Side-chain substitutions in a minibinder against a Bro-N domain-containing protein

The site on this Bro-N domain-containing protein from Bacteroidales mixes aromatic and aliphatic side chains with charged ones across helices, strands and loops. A binder must cover nonpolar surface while compensating any polar groups it takes out of water. All structures and binding effects described here come from computation, not measurement.

Target sequence: MFQTFLINGKNKRYAMIKIGNFEIEYDRNAPERVAVKIETDKNGEVWLSKCDIARAYDVFVQSVNAGLKSLAKTGDFDEYTDVRVEHFIYNGKNCSTDLYGLKTIVALGFRMKGLKCEAFRKWAARRLAESFEAKKNTVILCMTGEKRKGLN

Starting 92-residue minibinder: MILYSELSESRKENFIEELEEVLEDLEEGDEWARDYIEDLKYFFDDEEEAKKALEGLLEAVRADDPEAFAELGYYFQYNNDLPEEEREEILQ

Structure prediction before any mutation:
């Protein structure tokens, strides 16, 4: 996986380190049709760099930085447990990049500002509501049967 | 790591909206917006200069300036994936 950068008038190619993928299909002329694609590896995991997260949400990387600060302040992100450091060699030098897991990627969509982030939040709310619709009869029966004890 | 010349019109519009919202929220004292510019204060004289730099970036993107990212873009596109030599080259 390589990305081309124009640096000082020269094209440079760099390896892009990631596991799985996270994409938001968004059309500003039909934002209600937003679709989110989550592609996991064989272990069900997604790990993306800050740059890949910023690209997925169509924001500057600084929005990702601000989002991570916000999550850390509320205890929803811990740099020691929620970050994976990947190492690689480039031009004979040891290099590394920080990767962020799916939990953090999703949480960032709720902390960052922007049109794609807003569309993602609406999509997530719909998916969550649909999940409760699918399970409502089971929950209702369990709560009714289990909660009657002890009223005397 | 996103070069300005590689941006679609949709992405340019998203960046404009992001910068406009950040600048508006800064005037209102929003905590997230202050976190957004906090790292920039280490590269500029103070918070006011950092805000002016964001305003300059917004004006450059609105004008479709191919060099919009040359000055402030380094701070917003810093990528740990790049070797140290290339990061220094971008930041010059």

Each candidate is built on and compared with the working design, the best so far. Substitutions always refer to the binder.

The first candidate, p.Glu86Met, is expected to enhance affinity greatly. In helix 5, Glu86 forms a salt bridge with target Lys12 and a hydrogen bond with Tyr14. Methionine instead lies against target Phe5, Phe88 and Tyr90, and its flexible, nonpolar chain probably suits this aromatic cluster. The candidate becomes the working design.

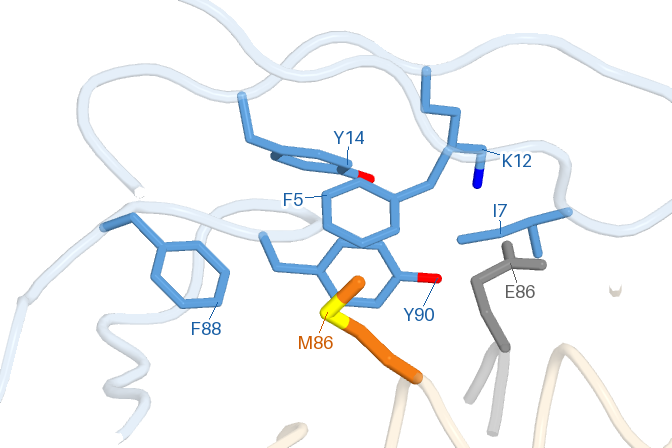
p.Glu86Met near target Phe5, Lys12, Tyr14, Phe88 and Tyr90, with the old side chain gray, the new one orange and target residues blue. The close-ups each come from a single predicted structure, whose polar contacts are dashed; the text goes by what most predictions agree on, which may be fewer bonds.

With p.Glu18Asp/p.Asp35Ser/p.Leu40Ile/p.Met86Arg, expected affinity falls sharply. The complex cannot be placed reliably, so the new contacts are unknown. Shortening Glu18 may break its hydrogen bonds to target Ser63 and the Phe60 backbone, serine cannot keep Asp35's salt bridge to target Lys73, and arginine replaces the nonpolar Met86 with a charge. No single cause is isolated.

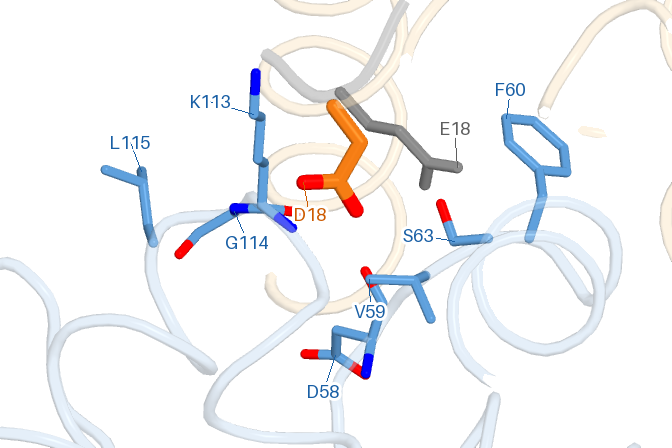
p.Glu18Asp, laid onto the earlier design's pose, near target Val59, Phe60 and Ser63.

The loop substitution p.Asp30Glu leaves expected affinity essentially unchanged. Asp30's salt bridge to target Lys113 disappears with nothing in its place, perhaps tolerated because binder Asp25 also pairs with that lysine.

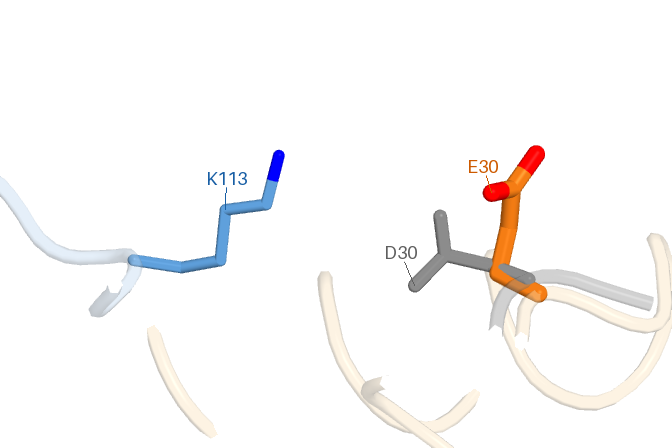
p.Asp30Glu beside target Lys113.

In helix 1, p.Phe15Tyr is predicted to be neutral. The ring still meets target Val59 and Phe60, though no longer Asp58, and the added hydroxyl finds no hydrogen-bond partner on the target.

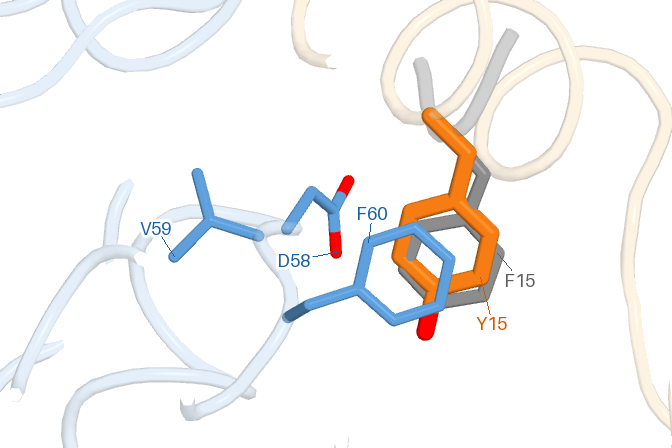
p.Phe15Tyr with target Asp58, Val59 and Phe60.

For p.Glu21His, no appreciable change in affinity is expected. Glu21 in helix 1 rests against target Lys113 without a salt bridge, and histidine gives up this apparently minor contact.

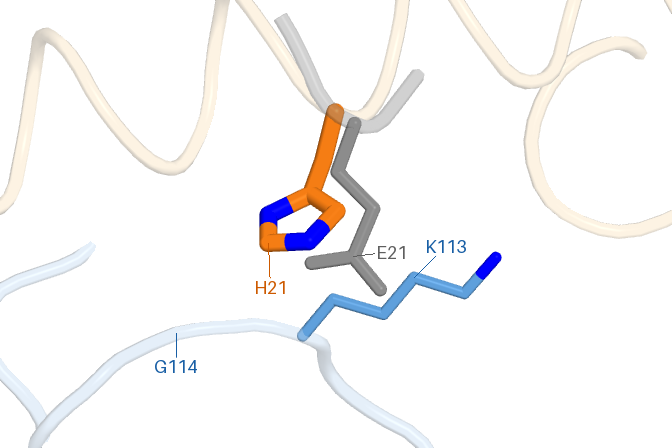
p.Glu21His near target Lys113 and Gly114.

The combination p.Glu13Gln/p.Phe15Val/p.Glu31Leu/p.Leu40Val is expected to reduce affinity. Salt bridges from binder positions 13 and 31 to target Arg28 and Lys73 are lost, and the smaller Val15 reaches target Phe60 but not Asp58 or Val59. Val40 only grazes target Gln62. Lost charge pairing and thinner nonpolar coverage could both contribute.

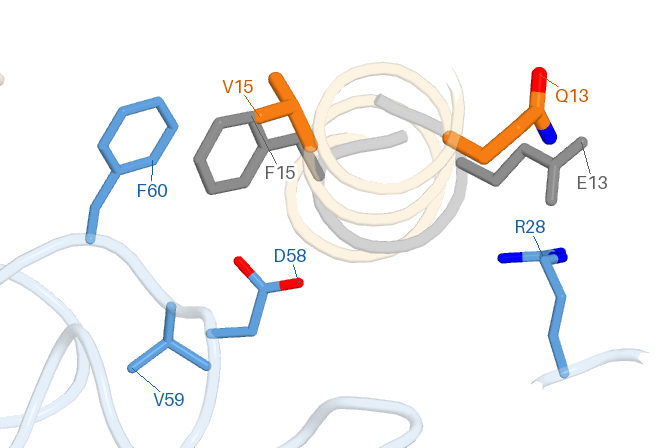
p.Phe15Val and p.Glu13Gln with target Arg28, Asp58, Val59 and Phe60.

Candidate p.Leu3Ile/p.Asp25Glu/p.Leu57Tyr/p.Gln77Leu is expected to reduce affinity substantially. Ile3, Glu25 and Leu77 keep their target partners, Leu6, Lys113 and Phe60 respectively, while Tyr57 in helix 3 largely loses leucine's contact with Phe60. Backbone hydrogen bonding from helix 4 shifts from target Gln62 to Val61, and binder Asp81 loses its salt bridge to Lys50. These modest changes do not readily explain so large a decline.

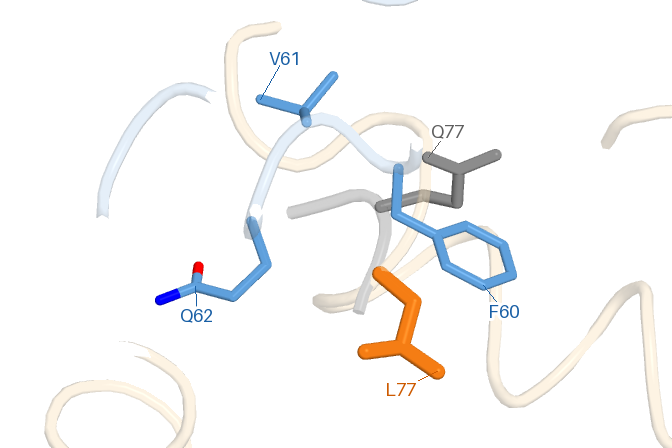
p.Gln77Leu with target Phe60, Val61 and Gln62.

On its own, p.Glu17Phe is expected to enhance affinity. Glu17 in helix 1 touches only target Leu115, whereas phenylalanine spreads across Gly114, Leu115 and Glu118. The ring probably covers the leucine and adjacent backbone better than a carboxylate, which may also be repelled by Glu118. This substitution joins the working design.

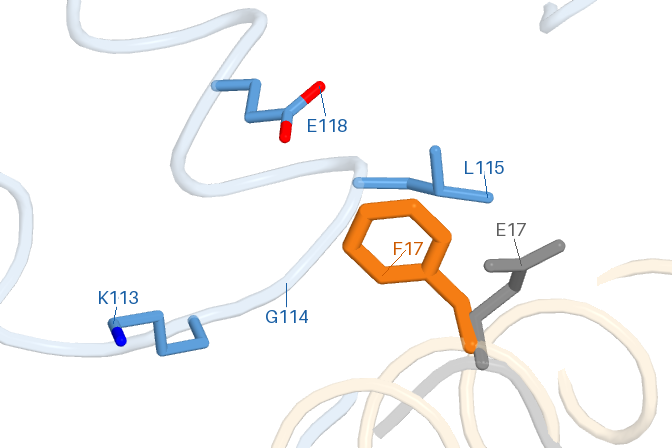
p.Glu17Phe with target Lys113, Gly114, Leu115 and Glu118.

For p.Ser10Glu/p.Trp32Phe/p.Asp35Asn/p.Arg87Asn, the prediction is enhanced affinity. In helix 2, Phe32 gives up tryptophan's hydrogen bond to the target Arg111 backbone but adds close contact with Gly67 and Arg111, suggesting a snugger fit for the smaller ring. Asn35 exchanges the salt bridge to target Lys73 for hydrogen bonds to that lysine and the Ala66 backbone. Glu10 merely brushes the target, and position 87 has no lasting contact. All four are carried forward, although their individual shares are unknown.

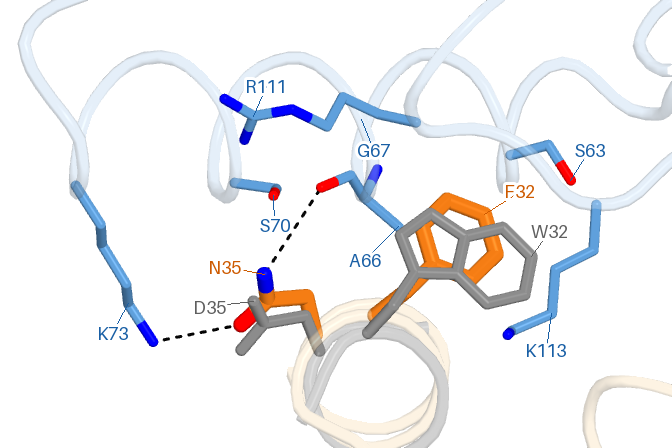
p.Trp32Phe and p.Asp35Asn with target Ser63, Ala66, Gly67, Lys73, Arg111 and Lys113.

Together, p.Phe15Tyr/p.Asn35Asp/p.Asp81Asn/p.Glu89His have little effect on expected affinity. Tyr15 keeps its contacts, Asp35 restores the salt bridge to target Lys73, and His89 withdraws from target Ile7 and Tyr90. In the loop, Asn81 retains the hydrogen bond to target Tyr100 while shedding both attraction to Lys50 and repulsion from Asp98, effects that may cancel.

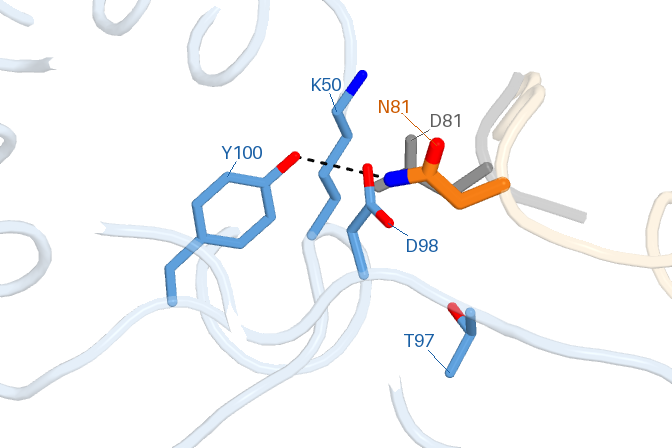
p.Asp81Asn with target Lys50, Asp98 and Tyr100.

Expected affinity holds steady with p.Asp39Asn/p.Phe76Ile/p.Leu82Tyr/p.Gln92Leu. Asn39 trades a salt bridge to target Lys69 for a hydrogen bond to the Asn65 backbone. Ile76 in helix 4 still touches target Phe60 and keeps the backbone hydrogen bond to Gln62, but loses that to Val61. Tyr82 gains a hydrogen bond to target Ser49 and Leu92 reaches Phe60, so gains may offset losses.

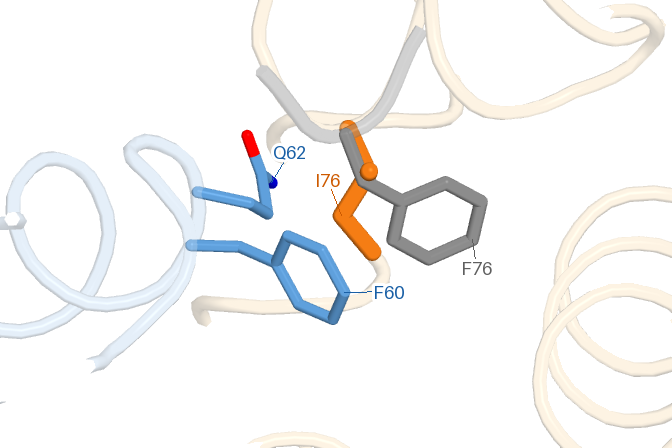
p.Phe76Ile with target Phe60 and Gln62.

Applied alone to the current working design, p.Phe15Tyr makes no meaningful difference to predicted affinity. Either ring covers target Val59 and Phe60. Elsewhere, helix 5 exchanges contact with target Phe5 for Tyr14.

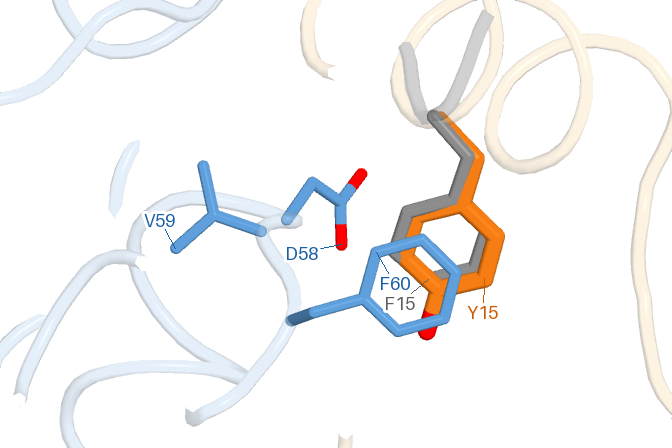
p.Phe15Tyr in the updated design, with target Asp58, Val59 and Phe60.

The set p.Asn14Asp/p.Phe15Leu/p.Glu21Tyr/p.Gln77Met is expected to reduce affinity. Asp14 gains a salt bridge to target Arg28 but replaces a hydrogen bond to Asp58 with a close approach of like charges. Leu15, like valine earlier, misses target Val59. Tyr21 and Met77 keep their partners, with Met77 adding target Val61. Repulsion and the missing ring are plausible causes, but neither is tested alone.

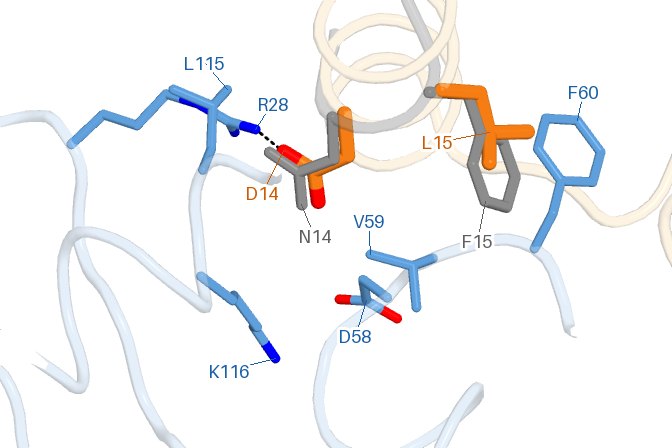
p.Asn14Asp and p.Phe15Leu with target Arg28, Asp58, Val59, Phe60 and Leu115.

No real shift in affinity is predicted for p.Asn79Asp. This loop residue lies against target Lys50 and Cys51 in either form, and the new charge forms no salt bridge.

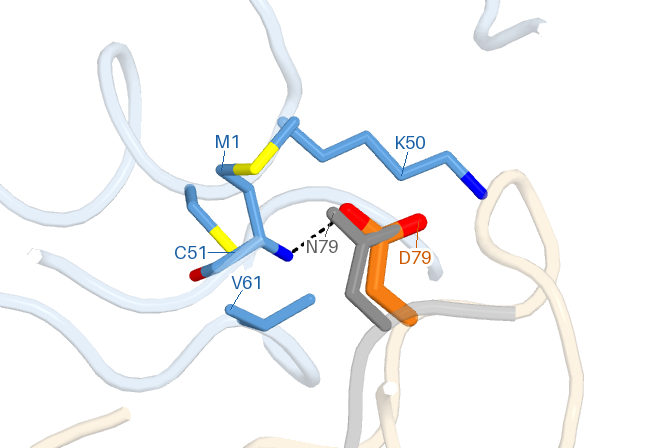
p.Asn79Asp with target Lys50 and Cys51.

Tested singly, p.Glu89His is expected to leave affinity about the same. Glu89 in helix 5 touches target Ile7 and hydrogen-bonds to Tyr90. His89 instead meets target Leu6 and forms a backbone hydrogen bond with it, apparently an even exchange.

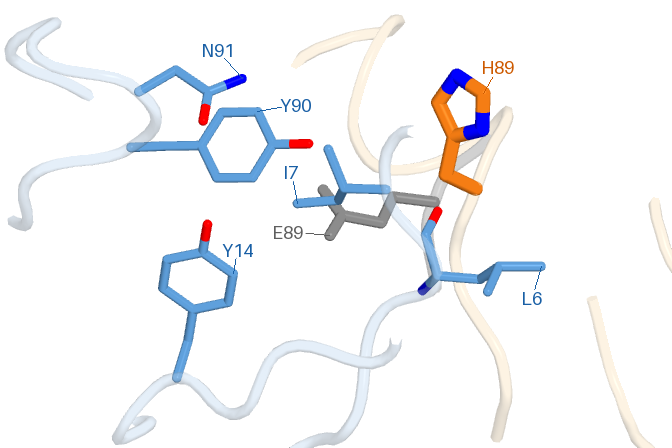
p.Glu89His with target Leu6, Ile7 and Tyr90.

With p.Glu85Asp, expected affinity is much as before. Glu85 in helix 5 scarcely reaches target Tyr90 and Lys93, whereas aspartate lies against the tyrosine and pairs with the lysine. Exposure to water may limit the value of this salt bridge.

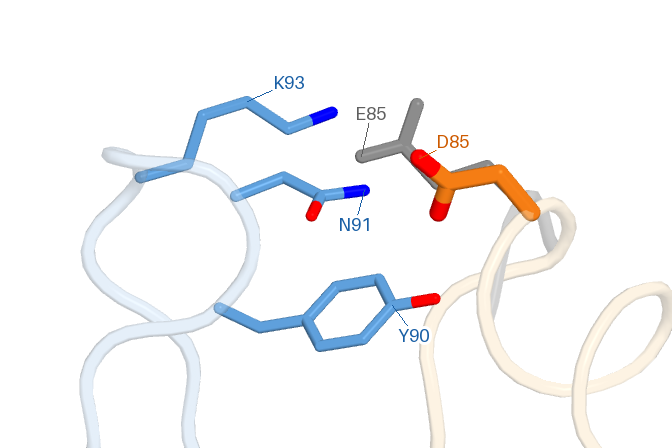
p.Glu85Asp with target Tyr90, Asn91 and Lys93.

The best design overall carries p.Ser10Glu/p.Glu17Phe/p.Trp32Phe/p.Asp35Asn/p.Glu86Met/p.Arg87Asn. It is expected to bind far more strongly than the starting design, and its interface is modelled with confidence.

Final sequence: MILYSELSEERKENFIFELEEVLEDLEEGDEFARNYIEDLKYFFDDEEEAKKALEGLLEAVRADDPEAFAELGYYFQYNNDLPEEMNEEILQ

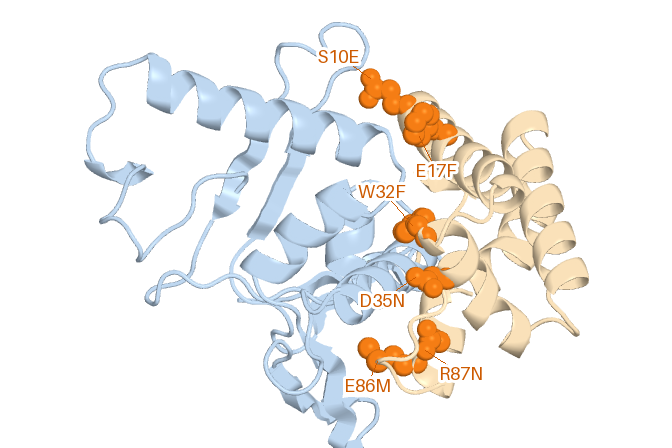
The whole final complex, with the target pale blue, the binder pale orange and side chains that differ from the start as orange spheres.

The predictions favor nonpolar side chains where the binder faces nonpolar patches. The clearest cases are methionine at binder position 86, against target Phe5, Phe88 and Tyr90, and phenylalanine at 17, over Gly114 and Leu115. Phe32 and Asn35 against the target helix bearing Ala66 are supported only as part of a group, and returning to Asp35 in another combination has no evident cost.

Target Phe60 is a hub, surrounded by binder Phe15, Leu19, Leu57, Phe69, Phe76 and Gln77. Position 15 accepts either phenylalanine or tyrosine. The favored designs also keep Glu18 hydrogen-bonded to target Ser63 and the Phe60 backbone, and a neutral Asn14 beside target Asp58. On evidence from combined substitutions only, the predictions argue against an aliphatic residue at 15, aspartate at 14 or 18, tyrosine at 57 and arginine at 86. Adjusting polar contacts at 21, 30, 79, 85 or 89 offers little expected gain.